Reshaping a minibinder against a Nocardioides ankyrin repeat protein

The starting design was a 90-residue minibinder that rested its third and fourth helices, and the acidic loop between them, against an ankyrin repeat domain-containing protein from Nocardioides. All structures and binding effects described here were computed, and none was measured.

Target sequence: MGLFNRTKPRDTSALHAALTRGTYADFEKVYDPAWVNYEYEHDTLLSLALTNDDSPSRVAIANRLLDDGADVRRAMLLHRFLARNAHDFVAEAPLLKRLLDAGADVNEVDAKVGTPLETLAAKFKFSDVTLTPFYDVLLARPDLDLLQPGLDGRTVLTNLRKWSAKRGELVIRAEQTLTDRGIPVPPPAQ

Starting binder sequence: SSFSFEDKEALAQLLEEIKKAPAKSKGKSPGETMKEVKKIIEKFFKKNPGMSSYPVDILLDMLSNSDDDDDDEYFNFKLENIVDFLEDLI

The two are predicted to dock like this:
């Protein structure tokens, strides 16, 4: 059995269900750490766990996968995580920080949804106040590049400013971050 | 910005029309359905030229880079954000 059971799960459907819809206890019953970097077509186990909309289960399963050495630079996992409509932002901010500390790219651009920050900013279900724990994590990243091209080839800052009526606190904080780093703040575009 | 009662009624009709687009588009790809949502939005603003441009700019920005190859995840993300924006605005 060991010859055929190295890094491939024996029941990929049961593992997928546990990752996306299960509790930590459900996941633990069907998971072997040898599989930590197994990939479904375009997903890792970690990227699937981040889509679990039960916040305690998401956090517990994701932390276990990180403990076991899950690769965080695959499957657009920051975008998948940040795009969810279900979050406990206070409880999940340490998980977001852990993903970034483990090497997830805070500046990764998806052609359809932009950078992680742009993906988060587009979640109009949530106010700036509600999003603040995630803003704290993302804006603290010294490698965050607010002036790189993001969605539609416009800079991240330009895209945030387009949403300033809903995202006024985010825009102020983004501009302050540039100022604090000695980077000139570009004037608003026409 | 503040909208008149008439403008809010028109935006509420837009919202309902957008919510119906998935059901009316059974058998179409997610990208094709988003093209129909874009047409609905563009037609709305042609009919309401005196309304503030702010909702138009936001809605069209949310639809940028939509195409026939969008998968269900991109479709759901974009549609959720459009609906949530309109509900908050109204």

Binder helix 3 lay against the target's Trp163 and Phe124, the loop brought aspartates to target Lys112, and helix 4 ran across target Arg80, Val113 and Lys123. Each step mutated the best design so far, called the reference, and was compared with it.

The first step combined D61Q and Y74F, and the predicted strength of binding shrank sharply. In binder helix 3, Asp61 had formed a salt bridge with target Arg154 and a hydrogen bond with Trp163, despite lying near the like-charged Asp152. In helix 4, Tyr74 had hydrogen-bonded to target Asp110. The mutations removed a charge and a hydroxyl, but the variant could not be placed reliably, and either loss might have mattered.

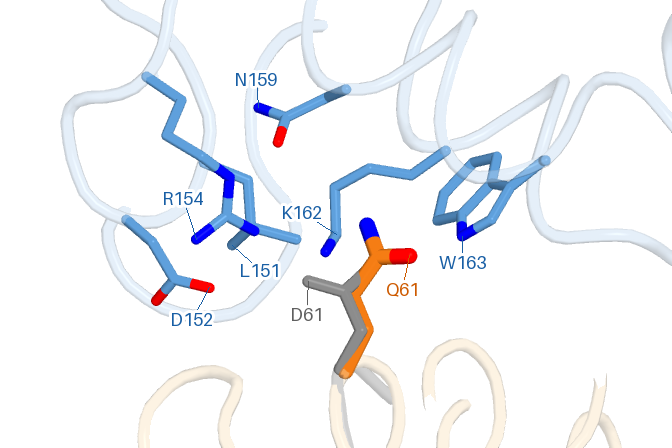
D61Q overlaid on the earlier pose near target Asp152, Arg154 and Trp163, with the old side chain gray, the new one orange and target residues blue. Only one of the repeated predictions is pictured each time, with dashes for its possible hydrogen bonds; a bond that most other predictions lack is treated as absent in the text.

When F77R was modeled, the complex was greatly destabilized. Phe77, in binder helix 4, had packed against the target's Ala83, Val113, Thr119 and Lys123. No dependable pose emerged with arginine. A positive charge was probably ill suited to this largely nonpolar patch bordered by a lysine.

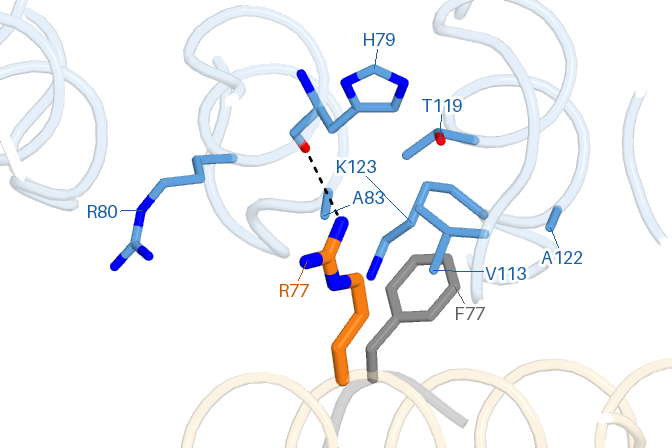
F77R among target Ala83, Val113, Thr119 and Lys123.

Under E80L and D84E, the interface was predicted to become much weaker. Both positions lay in binder helix 4, where Glu80 had paired with target Lys123 and Asp84 had rested against Phe124 and Lys125. Leucine could not keep the salt bridge, and glutamate lengthened a side chain already in contact. The uncertain pose left their shares of the loss unresolved.

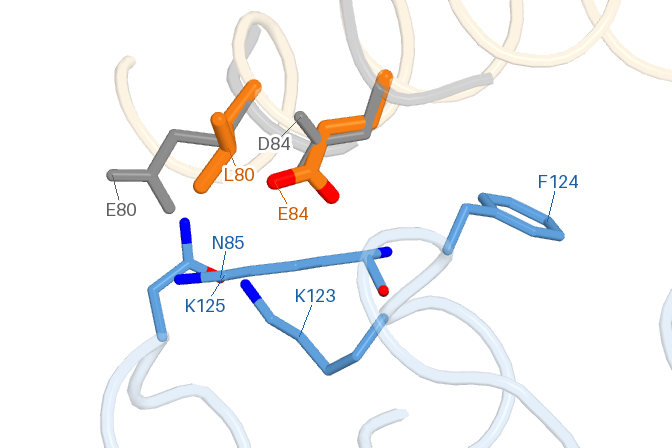
E80L and D84E overlaid on the earlier pose beside target Asn85, Lys123, Phe124 and Lys125.

Against the reference, K78Q with N81F likely lost on binding by a wide margin. On binder helix 4, Lys78 had only grazed target Lys112, whereas Asn81 had hydrogen-bonded to Lys123 and the backbone of Ala122. A bulky ring unable to make those bonds was the more obvious suspect, though the mutations were not separated and no trustworthy pose was obtained.

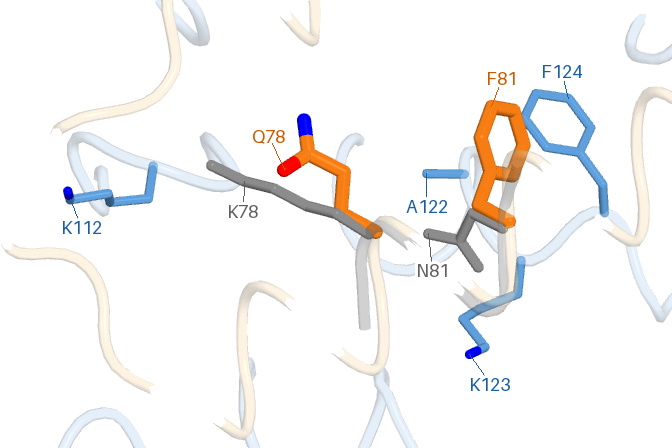
K78Q and N81F overlaid on the earlier pose near target Lys112, Ala122 and Lys123.

In terms of predicted binding, F77L made the binder superior to the reference. Leucine kept only target Ala83 from the patch the ring had covered. Nearby, binder Glu80 gained a hydrogen bond and packing with target Asn85, while binder Asn81 traded its bond to the Ala122 backbone for packing on that residue. The smaller, still uncharged side chain may have let helix 4 settle differently. F77L was carried forward.

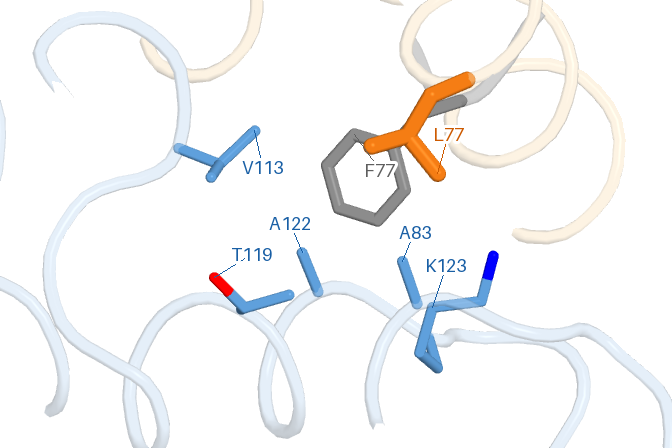
F77L beside target Ala83, Val113 and Thr119.

For the variant with Y54D and D69P, the predicted strength of binding grew. Tyr54, in binder helix 3, had packed on target Ala165, which the shorter aspartate scarcely reached. Binder Ile58 now packed on Ala165 and Lys166, and Asp61 gained a salt bridge to target Lys162 while escaping Asp152, although Ser64 and Asn65 gave up hydrogen bonds. Loop position 69 merely brushed target Lys112 before and after. Removing the ring or stiffening the loop could have repositioned helix 3, and both mutations entered the reference.

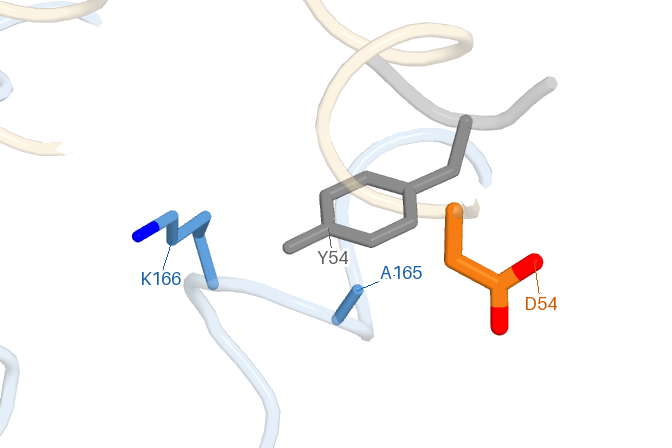
Y54D near target Ala165 and Lys166.

When Y74F and I90E were modeled together, the complex was strongly destabilized. Phe74 lacked the hydrogen bond to target Asp110 and spread onto Met76, His79 and Arg80. Helix 3 lost its recent gains, and Asp61 returned to the vicinity of target Asp152. Position 90, at the binder's end, had no lasting target contact in either form.

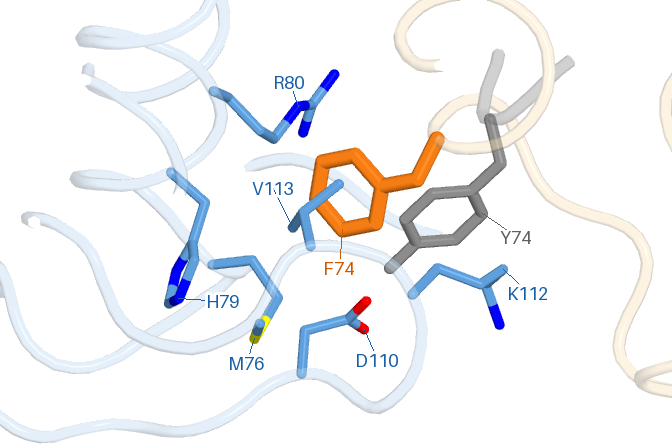
Y74F among target Met76, His79, Arg80 and Asp110.

Under D57E and E73Y, the interface was expected to become stronger. Position 57 in binder helix 3 stayed clear of the target. In helix 4, Glu73's salt bridge with target Arg80 gave way to tyrosine packing on the same residue. Aromatic rings often lie well against arginine, so E73Y was the plausible contributor, although it was not tested alone. Both mutations were kept.

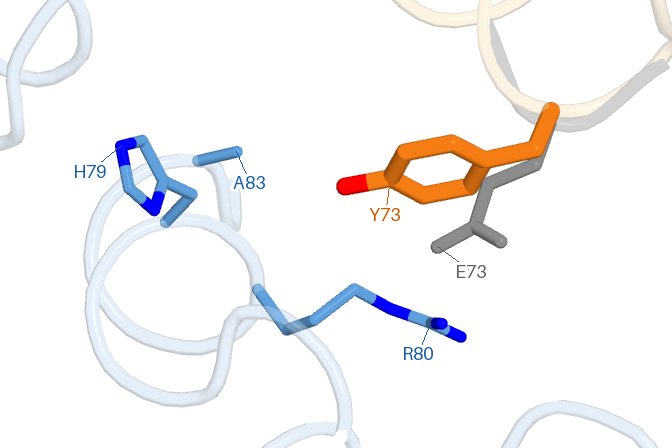
E73Y beside target His79, Arg80 and Ala83.

Against the reference, D61R with N65P likely lost heavily on binding. Arginine reversed the charge that had paired with target Lys162 and lay near Arg154, inviting repulsion. Binder Asn65 had made only glancing contact with target Leu151, Asp152 and Arg154, but proline would have constrained its loop and removed a backbone hydrogen-bond donor. Without a credible pose, neither explanation could be confirmed.

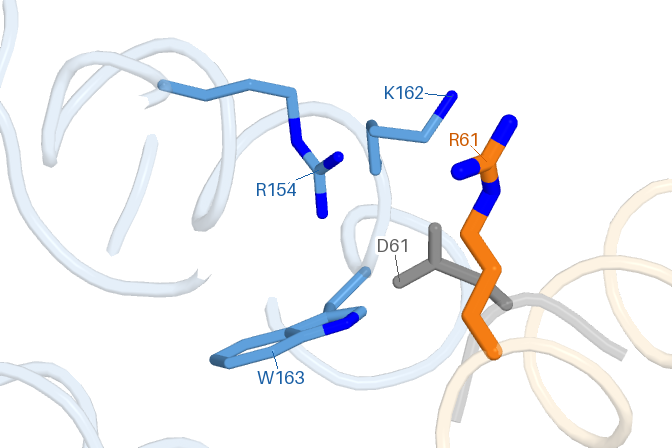
D61R near target Arg154, Lys162 and Trp163.

In terms of predicted binding, Y74F alone made the binder far inferior to the reference. The ring again lost its bond to target Asp110 and reached Met76. Binder Asp61 approached target Asp152, and the loop lost contacts through Ser66, Asp67 and Asp68, though Ser64 and Asn65 gained hydrogen bonds. This isolated phenylalanine at 74 as unfavorable, perhaps because a ring with no polar anchor shifted and drew the binder with it.

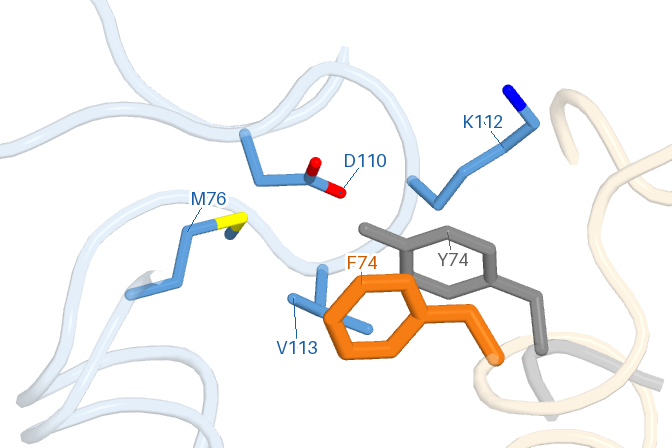
Y74F beside target Met76, Asp110, Lys112 and Val113.

For the variant with D68Q and L89Q, the predicted strength of binding persisted at about the same level. Binder loop residue 68 bonded to target Lys112 through its backbone, which glutamine did equally well. Leu89 in helix 4 had been only marginally in touch with target Lys166, so losing that contact apparently cost little. The reference stayed unchanged.

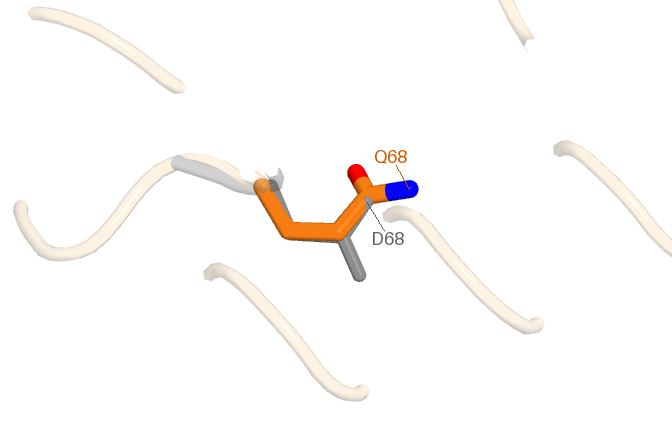
D68Q, with no target residue near enough to be drawn.

When Y74T and L77Y were modeled, the complex was stabilized. Tyr77 covered target Ala83, Val113, Thr119 and Lys123, as the original phenylalanine had, and added a hydrogen bond to the Thr119 backbone. The small Thr74 touched only target Lys112, showing that the Asp110 bond was dispensable in this setting. The loop rearranged, with binder Asn65 bonding backbone to backbone with target Asp152 and Ser66 engaging Lys112, while Asp61 lost its bridge to Lys162. The pair was adopted, with the credit undivided.

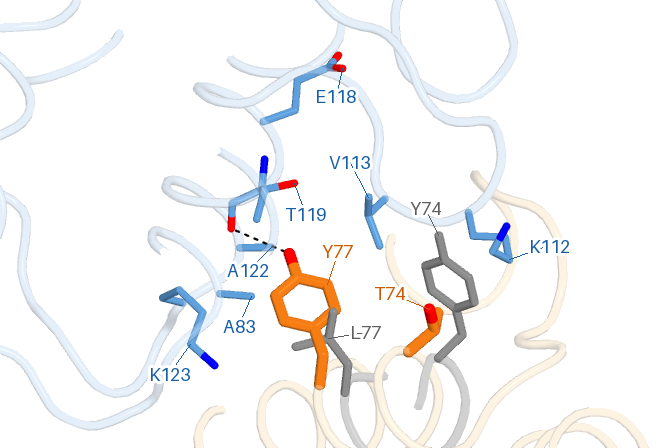
Y74T and L77Y among target Ala83, Lys112, Val113, Thr119 and Lys123.

Under P30D and T74F, the interface was predicted to become far weaker. Position 30, in binder helix 2, made no steady target contact. Phe74 left target Lys112 for Met76, His79, Ala83 and Val113, while binder Ile58 lost Ala165 and Lys166, and Asp61 again neared Asp152. The ring's wider contact seemed to come at the expense of helix 3.

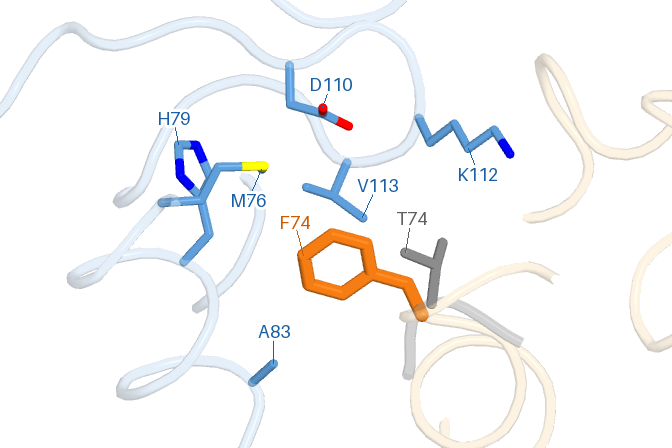
T74F among target Met76, His79, Ala83 and Val113.

Against the reference, T74F with K78R likely lost on binding by a large margin. Binder Lys78 had by now been packing on target Lys112 and bonding to its backbone, whereas arginine hardly touched it. Phe74 once more reached target Met76 and His79, with the same disturbance of helix 3, which a new salt bridge from binder Asp68 to Lys112 did not offset. The repeated pattern implicated phenylalanine, leaving arginine's own effect uncertain.

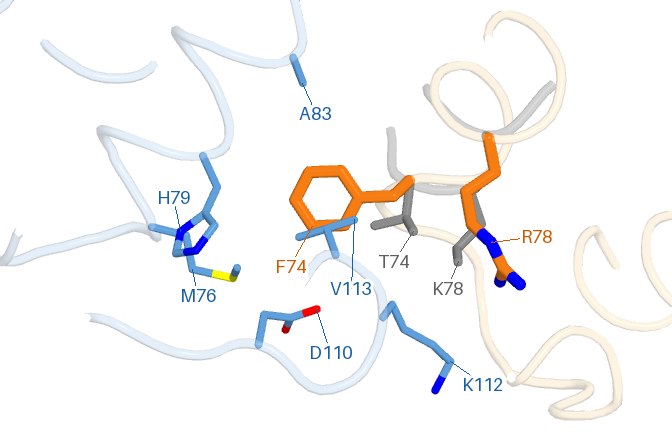
T74F and K78R near target Met76, His79, Lys112 and Val113.

In terms of predicted binding, Y77W with F85R made the binder much inferior to the reference. Tryptophan kept the bond to the target's Thr119 backbone and most of the packing, exchanging Lys123 for Ala122. In helix 4, Phe85 had packed on target Phe124 and Lys166, and arginine put a like charge beside that lysine. Binder Ile58 and Asn65 also lost packing. Repulsion was a reasonable explanation, but tryptophan's bulk could not be excluded.

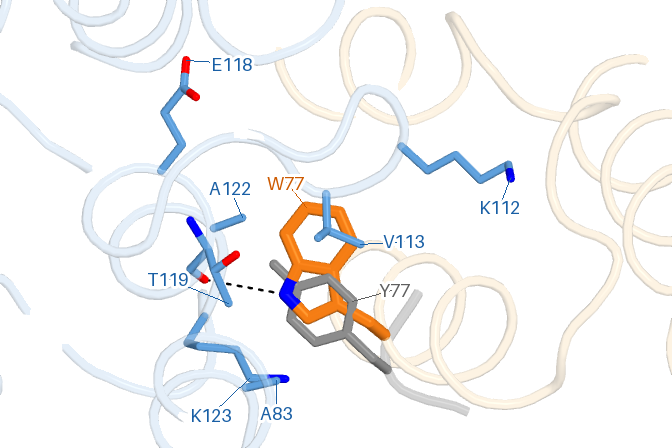
Y77W among target Ala83, Val113, Thr119 and Ala122.

The best design was therefore the one from the twelfth step, carrying Y54D, D57E, D69P, E73Y, Y74T and F77Y. It was predicted to bind far better than the start, with a confidently modeled interface.

Final binder sequence: SSFSFEDKEALAQLLEEIKKAPAKSKGKSPGETMKEVKKIIEKFFKKNPGMSSDPVEILLDMLSNSDDPDDDYTFNYKLENIVDFLEDLI

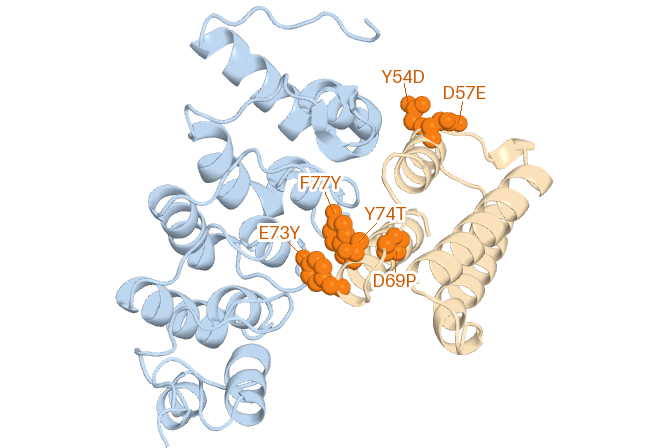
The final complex, with the target pale blue, the binder pale orange and side chains that differ from the start as orange spheres.

The predictions favored nonpolar side chains at binder positions 58, 62 and 85 around the target's Phe124, Trp163 and Lys166. They favored an uncharged residue at 77 over target Ala83 and Val113, with tyrosine there alongside a small threonine at 74, and tyrosine at 73 against target Arg80. The best model kept binder acids at 61, 70, 80 and 88, facing target Arg154, Lys112, Lys123 and Lys166 respectively, along with Asn81's hydrogen bonds and a loop holding Lys112 and Asp152. The predictions argued most clearly against phenylalanine at 74 and arginine at 77. On the evidence of paired mutations only, they also discouraged positive charge at 61 or 85 and the loss of polar side chains at 80 and 81.